# Fitting an antibody to a Streptomyces HTH HARE-type protein

An arginine, flanked by a tyrosine and a glycine, sits in a loop of the target, an HTH HARE-type domain-containing protein from Streptomyces. The starting binder, an antibody Fv, meets it with both chains. None of these binders has been made or tested, so all structures and binding effects are predictions.

Target: MRIKDPEYSAAVEAAVEILRKRARQGQTITYGELSAELAAQGFDSVPPYRGVMTYLLKDVCLHRNEDGRAPMLSAIVVNKASREPSEQFSSLARSLPFSRPADWSWRDEQQRVFAQHREG

Starting antibody: VH: QVQLQQSGPRLVRPSQTLSLTCAISGDSITSDGVAWSWIRQSPSRGLEWLGRTFVDYRWYNEYAVSVKSRITVNPDTSRNQFTLQLNSVTPEDTALYYCARVSYDEDDPDFYYWGQGTLVTVSS VL: QSALTQPASVSGSPGQSITISCTGTSSDVILFNDVTWYQQHPDKAPKVLLYYVSKRPSGVSSRFSGSKSGNTASLTISGLQAEDQADYHCSSVDPDFGEVFGGGTKLTVL

Computed backbone of the complex, before any changes:
């Protein structure tokens, strides 16, 4: 899948809903699991690594969040072994419009995501 | 330790198919978080990624735009190897061809292994 | 199409520090993706020096360091040694073209 493909916007929206469901359950998701859940919905051209995933997750974080103030939803997408977000997430968090400060931690951002989606 | 052993012919005629094999030892072609790639190097174009195959719930194949119409990368799980087929070659396909293992895990200390290289000449 | 630009050559004297740049022609390539640096001696396969911009594999000297700022990644070699004379390549991922390499930089140690 490429950013210019007509199905890309729908894949971004599907990823938002997949991540919101995990956030409501208080659970993280791996890049591989996210790719698999997208494929189950018909988006089988979003590989977990070294493809469009980075850009898709950027657009997920910008979904109804153009000013970057809301919690970054991709903070709950983690590497399988470390259970931490990738270095690309840290780079994204420092970039405009998110502009997270130097003492920012991805752990705090994860907590903000879970708190935003708590059903209780 | 992971090792990649390449094999295949070194001379191919124009319009024929270039075929190379990369045999894997010390790892499985189905290993999670790993891709199996072909890369070539020539004086005129430098290093050029051609394509890759990997499994993550299913097999993925991805190819460089420049060769997409002519290339196939095939995994062979029974022999723990993968192949490159490049159809309709011209002298511009003359290059040193490498296979490589690429890990997508940020914590993998052995995230890139290369085969020994195979110089393929396309000439009549 | 080339997505990454490197200087064709750089030179330095033993003991000096040098920096090799790798700039994306698209503003999104280096900014949002990892960067891998390779060292290649004559007649040998490329060897990974750095991955994820700045991480060193086991066995790679701490004289090699990496950073990025905006759409430019940098490889810095401190305490330059004769053995560092080689070709240096960068790579990253382009959203439309896949894996991309820079044109390579020849380092001469004088």
């Amino acid at each position: 899948m490429r950013i210019k493909d007509p199905e890309y916007s729908a894949a971004v929206e599907a990823a938002v809903e997949i991540l919101r469901k995990r956030a409501r359950q208080g659970q993280t998701i791996t890049y591989g699991e996210l790719s698999a859940e997208l494929a189950a919905q018909g988006f089988d051209s979003v590989p977990p690594y070294r493809g469009v995933m980075t850009y898709l997750l950027k657009d997920v974080c910008l979904h109804r969040n153009e000013d970057g103030r809301a919690p970054m939803l991709s903070a709950i997408v983690v590497n399988k072994a470390s259970r931490e977000p990738s270095e690309q997430f840290s780079s994204l968090a420092r970039s405009l419009p998110f502009s997270r400060p130097a003492d920012w931690s991805w752990r705090d951002e994860q907590q903000r995501v879970f708190a935003q989606h708590r059903e209780g | 330790q992971v090792q990649l052993q390449q094999s295949g012919p070194r001379l191919v005629r124009p319009s024929q198919t270039l075929s190379l094999t990369c045999a894997i030892s010390g790892d499985s072609i189905t290993s999670d978080g790993v891709a199996w790639s072909w890369i070539r190097q020539s004086p005129s174009r430098g290093l050029e990624w051609l394509g890759r195959t990997f499994v993550d719930y299913r097999w993925y194949n991805e190819y460089a735009v420049s060769v997409k119409s002519r290339i196939t990368v095939n995994p062979d799980t029974s022999r723990n190897q993968f192949t490159l087929q490049l159809n309709s070659v011209t002298p511009e396909d003359t290059a040193l061809y490498y296979c490589a293992r690429v890990s997508y895990d940020e914590d993998d200390p052995d995230f890139y292994y290369w085969g020994q290289g195979t110089l393929v000449t396309v000439s009549s | 199409q080339s997505a990454l630009t490197q200087p064709a050559s750089v030179s330095g004297s033993p003991g000096q520090s040098i920096t090799i740049s790798c700039t994306g022609t698209s503003s999104d390539v280096i900014l949002f993706n990892d960067v891998t640096w390779y060292q290649q001696h004559p007649d040998k396969a490329p060897k990974v020096l750095l991955y994820y911009v700045s991480k060193r594999p086991s066995g790679v000297s701490s004289r090699f360091s990496g950073s990025k700022s905006g759409n430019t990644a940098s490889l810095t070699i401190s305490g330059l040694q004769a053995e560092d004379q080689a070709d240096y390549h960068c790579s990253s991922v382009d959203p439309d073209f896949g894996e991309v390499f820079g044109g390579g930089t020849k380092l001469t140690v004088l």

Numbering is sequential along each chain and follows no antibody scheme. Antibody residues are marked heavy or light, and unmarked residues belong to the target. Each round mutates the running best, initially the starting antibody.

## Round 1

Problem: Heavy Y60, in CDR-H2, hydrogen-bonds to target S35 and rests against P47. What does heavy Y60→V do?

Solution: Computed binding goes down, and the mutation is dropped. Valine only grazes S45, and heavy F54 loses contact with P48. The side chain is probably too short to cover P47.

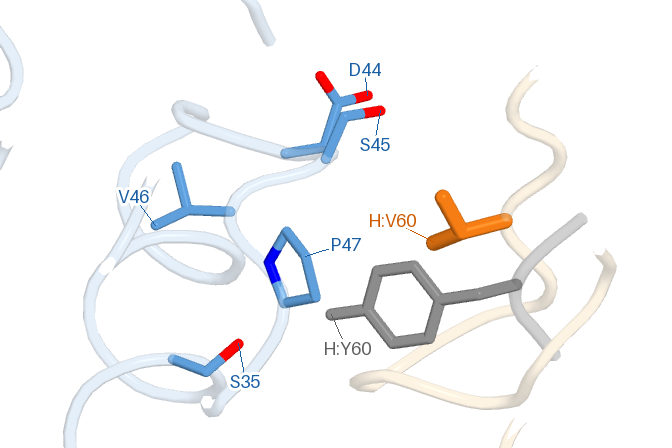
Heavy Y60→V, with the old side chain gray, the new one orange, and target residues including S35, S45 and P47 blue. The close-ups each come from a single predicted structure, whose polar contacts are dashed; a bond that most other predictions lack is treated as absent in the text.

## Round 2

Problem: Heavy D56, in CDR-H2, lies against P48. Does lengthening it with heavy D56→E matter?

Solution: Predicted binding is about the same, so aspartate stays. Glutamate keeps the charge and the P48 contact, and also reaches G32 to no evident benefit.

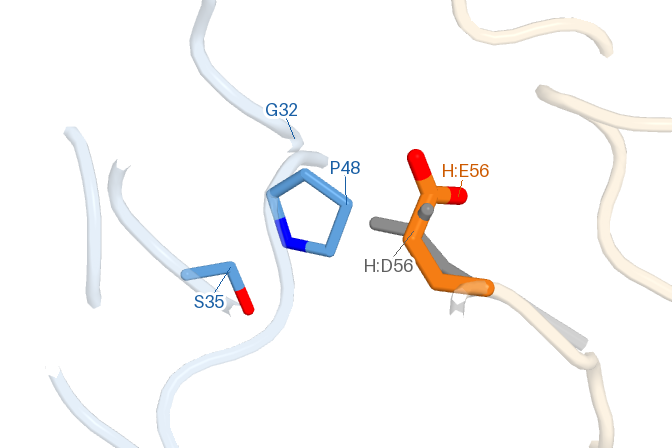
Heavy D56→E beside target G32, S35 and P48.

## Round 3

Problem: Light F32, in CDR-L1, touches K58, L92 and S95. How does light F32→N fare?

Solution: It comes out about level in the prediction and is not kept. Asparagine takes over light N33's hydrogen bond to Y55, while light N33 bonds to E87 and Q88. These bonds may offset the lost packing.

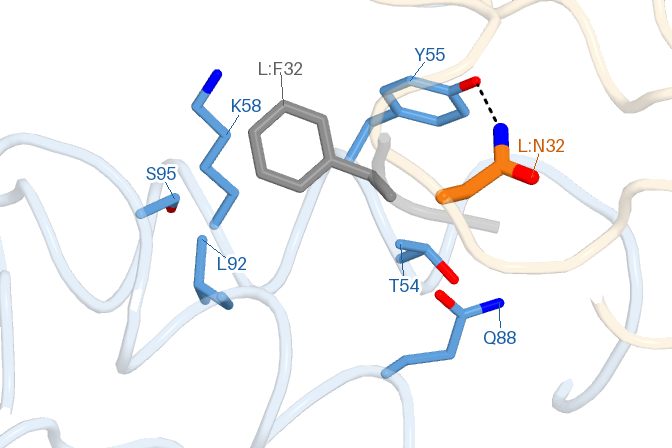
Light F32→N near target Y55, K58, L92 and S95.

## Round 4

Problem: Heavy D56 touches P48, and heavy Y104, in CDR-H3, lies against Y49 and R50. What follows from heavy D56→S + heavy Y104→E?

Solution: The pair is predicted to impair binding and is discarded. Serine merely brushes S35, while glutamate contacts P48 and Y49 without pairing with R50. Losing the ring against R50 may hurt, but either mutation could be responsible.

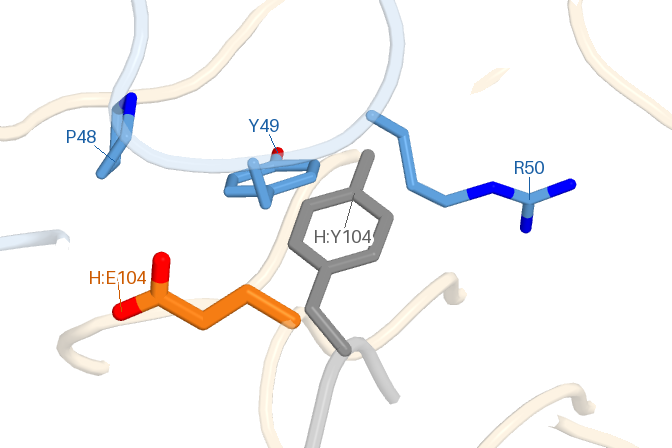
Heavy Y104→E with target P48, Y49 and R50.

## Round 5

Problem: Light V93, in CDR-L3, sits against R50. What is the effect of light V93→P?

Solution: Computed binding hardly moves, and valine stays. Proline, also compact and nonpolar, preserves the R50 contact. Light F32 gains contacts with T54 and Y55 as light N33 lets go of Y55, perhaps an even trade.

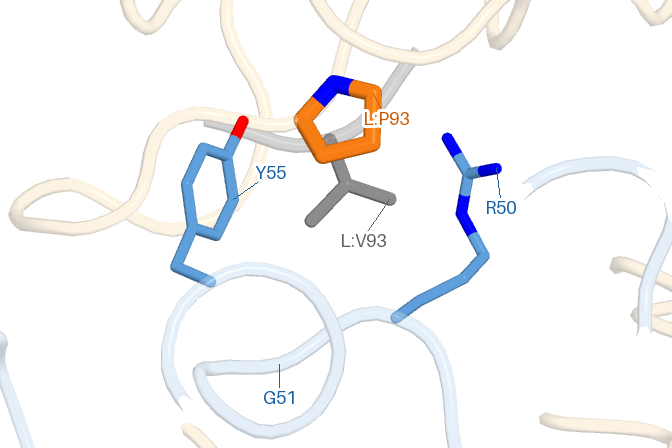
Light V93→P near target R50, G51 and Y55.

## Round 6

Problem: Heavy Y60 offers its hydroxyl to S35 and its ring to P47. What happens when heavy Y60→F removes the hydroxyl?

Solution: The design is predicted to bind more tightly and becomes the running best. Phenylalanine covers both P47 and P48, while heavy Y57 takes up hydrogen bonding to S35. Together with the valine result, this suggests that the ring matters most, as aromatic faces pack well against prolines.

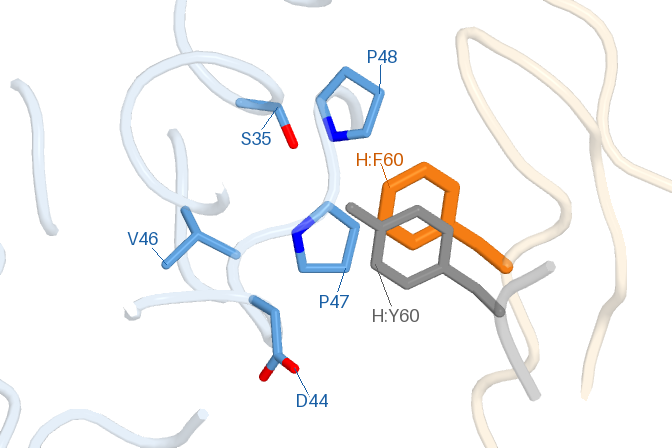
Heavy Y60→F with target S35, P47 and P48.

## Round 7

Problem: Heavy D56 contacts P48, and light L31, in CDR-L1, contacts K58. Where does heavy D56→L + light L31→N land?

Solution: It comes out far behind in the prediction and is dropped. Leucine still touches P48, but asparagine leaves K58 and only skims Q88. Heavy Y57 loses S35 and heavy F60 loses P47, so a disturbed CDR-H2 fit may contribute.

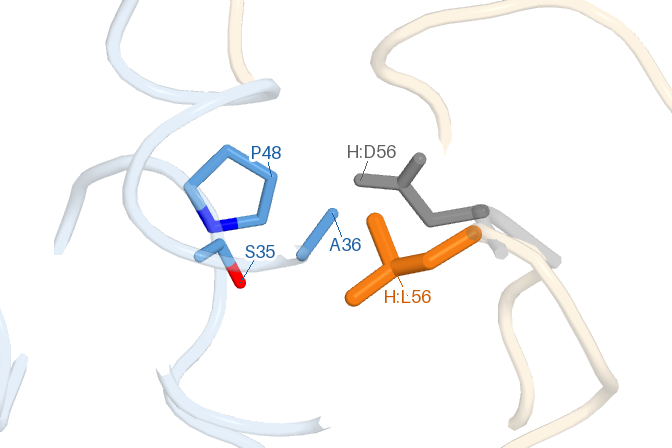
Heavy D56→L near target S35, A36 and P48, with the old binder laid onto the new pose.

## Round 8

Problem: Heavy F54, in CDR-H2, covers P48 and Y49. Heavy E106, in CDR-H3, hydrogen-bonds to the backbone of E87, close to that residue's negative charge. What does heavy F54→Y + heavy E106→D do?

Solution: Computed binding goes up, and both mutations carry forward. Tyrosine keeps the same packing partners, while aspartate retains the backbone bond and also touches S86. The shorter acid may ease repulsion from E87, though neither mutation is tried alone.

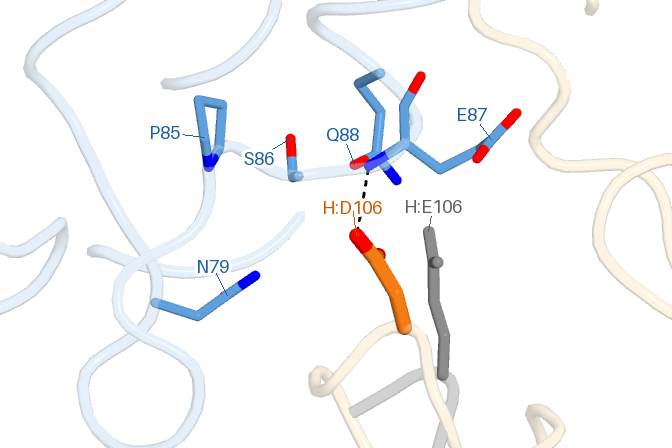
Heavy E106→D beside target N79, S86 and E87.

## Round 9

Problem: In CDR-L3, light P95 rests on I3 and Y55, and light D96 touches R2. How does light P95→G + light D96→Y compare?

Solution: This design is predicted to bind more weakly, so the running best stands. Tyrosine hydrogen-bonds to R2, but glycine makes only glancing contacts. Losing proline's packing and rigidity could outweigh the new bond.

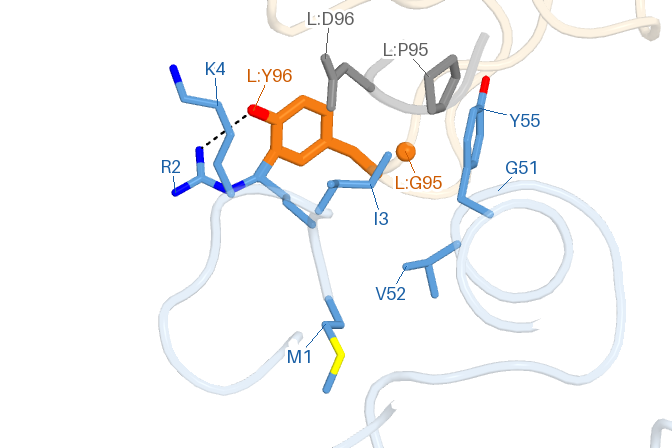
Light P95→G + light D96→Y near target R2, I3, K4 and Y55.

## Round 10

Problem: Heavy G33, in CDR-H1, scarcely reaches Y49, while heavy Y104 lies against Y49 and R50. What comes of heavy G33→M + heavy Y104→F?

Solution: The pair is predicted to improve binding and joins the running best. Methionine packs against Y49 and N79, phenylalanine keeps the ring's contacts, and light D34 regains a salt bridge to R50. Fuller nonpolar packing around Y49 is a plausible reason, but the two effects cannot be separated.

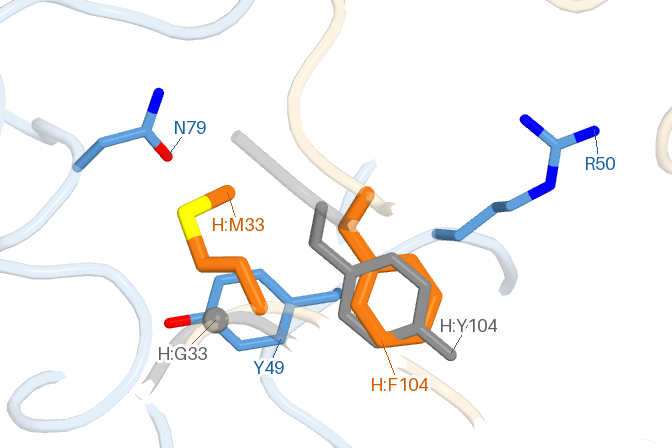
Heavy G33→M + heavy Y104→F with target Y49, R50 and N79.

## Round 11

Problem: Heavy D56 touches P48 and now hydrogen-bonds to Y49. Light D34, in CDR-L1, forms a salt bridge with R50 and a hydrogen bond with Q88. What about heavy D56→Y + light D34→E?

Solution: Computed binding goes down sharply, and neither mutation is kept. Tyrosine touches G32, P48 and Y49 but lacks the hydrogen bond. Glutamate still contacts R50 and Q88, yet the salt bridge is gone. Either lost polar link could account for the drop.

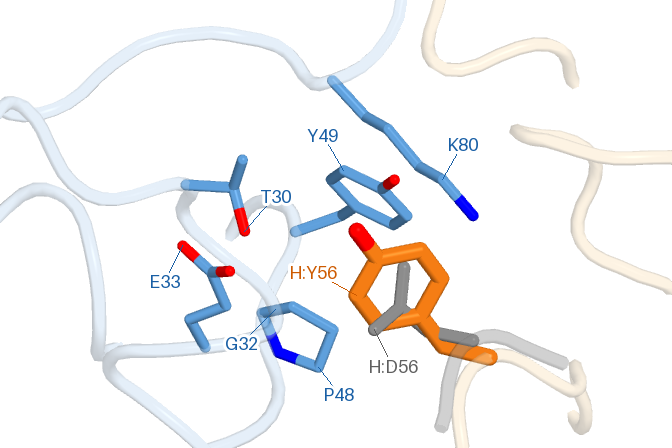
Heavy D56→Y beside target G32, P48 and Y49.

## Round 12

Problem: Heavy F60 covers P47 and P48, and light P95 meets I3 and Y55. What does heavy F60→V + light P95→W bring?

Solution: The pair comes out far behind in the prediction and is set aside. The antibody cannot be placed reliably on the target, so contacts offer no explanation.

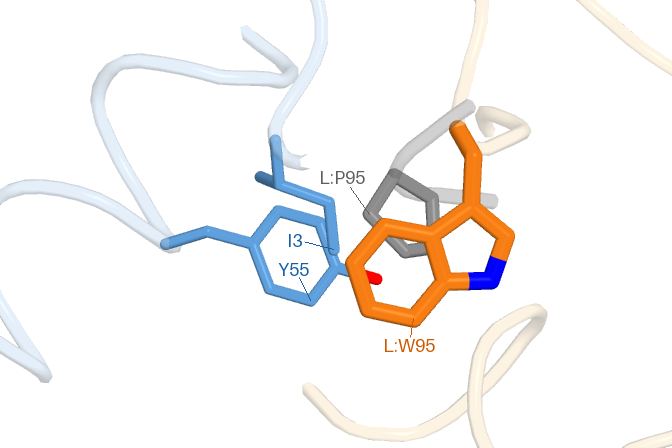
Light P95→W with target I3 and Y55.

## Round 13

Problem: Heavy Y57, in CDR-H2, lies along helix residues G32, S35 and A36, hydrogen-bonding to S35. Light L31 touches K58. How does heavy Y57→N + light L31→G fare?

Solution: The variant is predicted to bind more weakly and is dropped. Asparagine just brushes A36, and glycine trades the K58 contact for a backbone hydrogen bond to S91. The smaller residues probably give up too much packing between them.

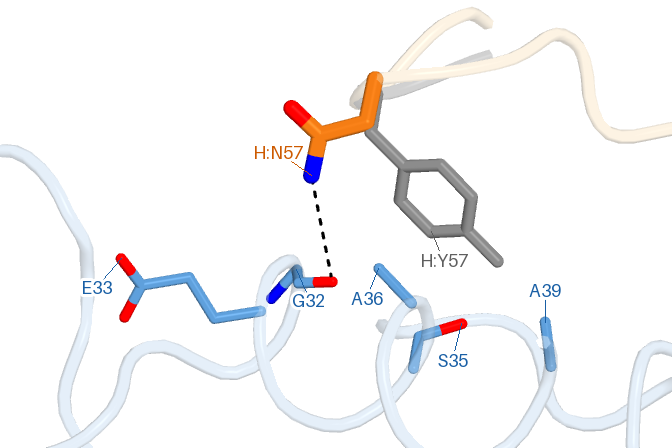
Heavy Y57→N near target G32, S35 and A36.

## Round 14

Problem: Heavy D56 touches P48 and bonds to Y49, while heavy F104 rests against Y49 and R50. What results from heavy D56→L + heavy F104→Q?

Solution: The pair is predicted to impair binding greatly and is discarded. Glutamine bonds to the Y49 backbone, but leucine cannot replace aspartate's hydrogen bond. The antibody shifts, and heavy M33 loses Y49 and N79, which suggests a poorer fit around the loop.

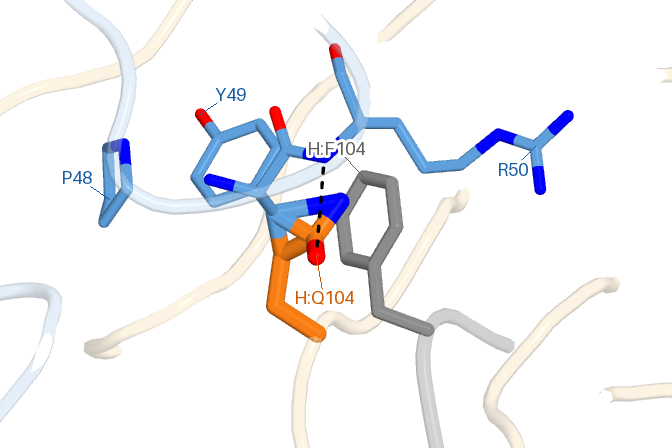
Heavy F104→Q with target P48, Y49 and R50.

## Round 15

Problem: Heavy D106 touches E87, with their like charges close in the running best. Light D96 contacts R2 and K4. What does heavy D106→Y + light D96→L do?

Solution: Computed binding goes far down, leaving the running best unchanged. Tyrosine reaches Y49, R50, T54 and other residues, but leucine finds no lasting partner. Heavy M33 loses N79 and heavy Y54 loses P48. The bulky ring may displace its neighbors, and removing an acid beside R2 and K4 may also hurt.

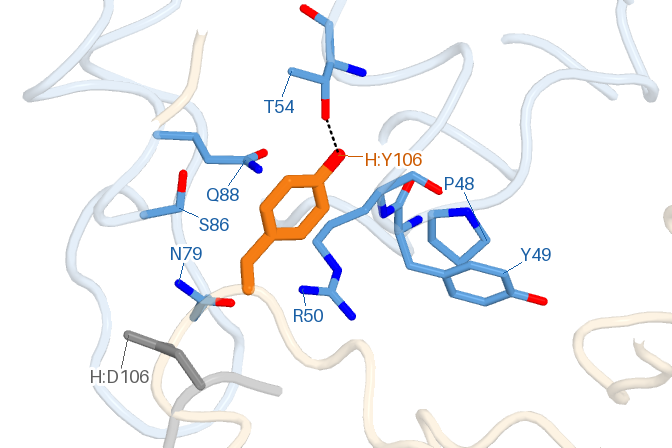
Heavy D106→Y near target Y49, R50, T54 and Q88, with the old binder laid onto the new pose.

## What the target wants

The overall best carries heavy G33→M + heavy F54→Y + heavy Y60→F + heavy Y104→F + heavy E106→D. It is predicted to bind far more tightly than the starting antibody, with a confidently modelled interface.

Final antibody: VH: QVQLQQSGPRLVRPSQTLSLTCAISGDSITSDMVAWSWIRQSPSRGLEWLGRTYVDYRWFNEYAVSVKSRITVNPDTSRNQFTLQLNSVTPEDTALYYCARVSFDDDDPDFYYWGQGTLVTVSS VL: QSALTQPASVSGSPGQSITISCTGTSSDVILFNDVTWYQQHPDKAPKVLLYYVSKRPSGVSSRFSGSKSGNTASLTISGLQAEDQADYHCSSVDPDFGEVFGGGTKLTVL

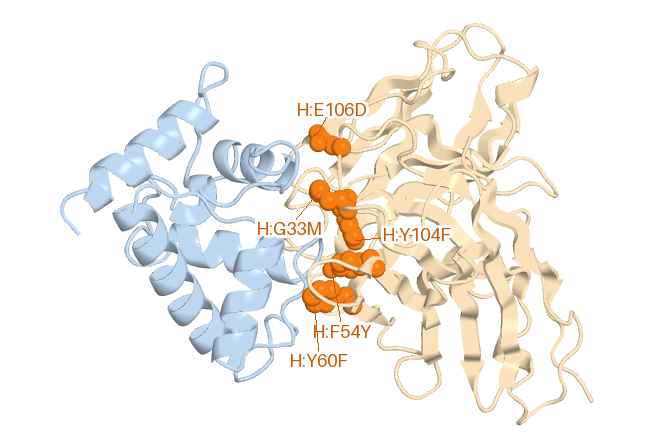
The final complex, with the target pale blue, the antibody pale orange and the mutated side chains as orange spheres.

The predictions favor aromatic and nonpolar side chains around the target's P47–R50 loop: heavy F60 on the prolines, heavy Y54 and heavy M33 at Y49, and heavy F104 against Y49 and R50. Only the gain from heavy F60 is isolated, since the others arrive in pairs. Beside the loop, heavy Y57 covers the S35 helix, light L31 meets K58, and light P95 rests on I3 and Y55.

Acids complete the modelled interface. Light D34 and light E99 pair with R50, heavy D32 pairs with K80, and light D96 lies by R2 and K4. Heavy position 56 accepts either acid, while the favored design has the shorter one at heavy position 106, near E87.

The predictions argue against valine at heavy position 60. On the less certain evidence of paired mutations, they also disfavor removing the rings at heavy positions 57 and 104, replacing light L31 or light P95, losing the acid at heavy position 56 or light position 96, and enlarging light D34 or heavy D106. Added contacts alone do not ensure tighter predicted binding.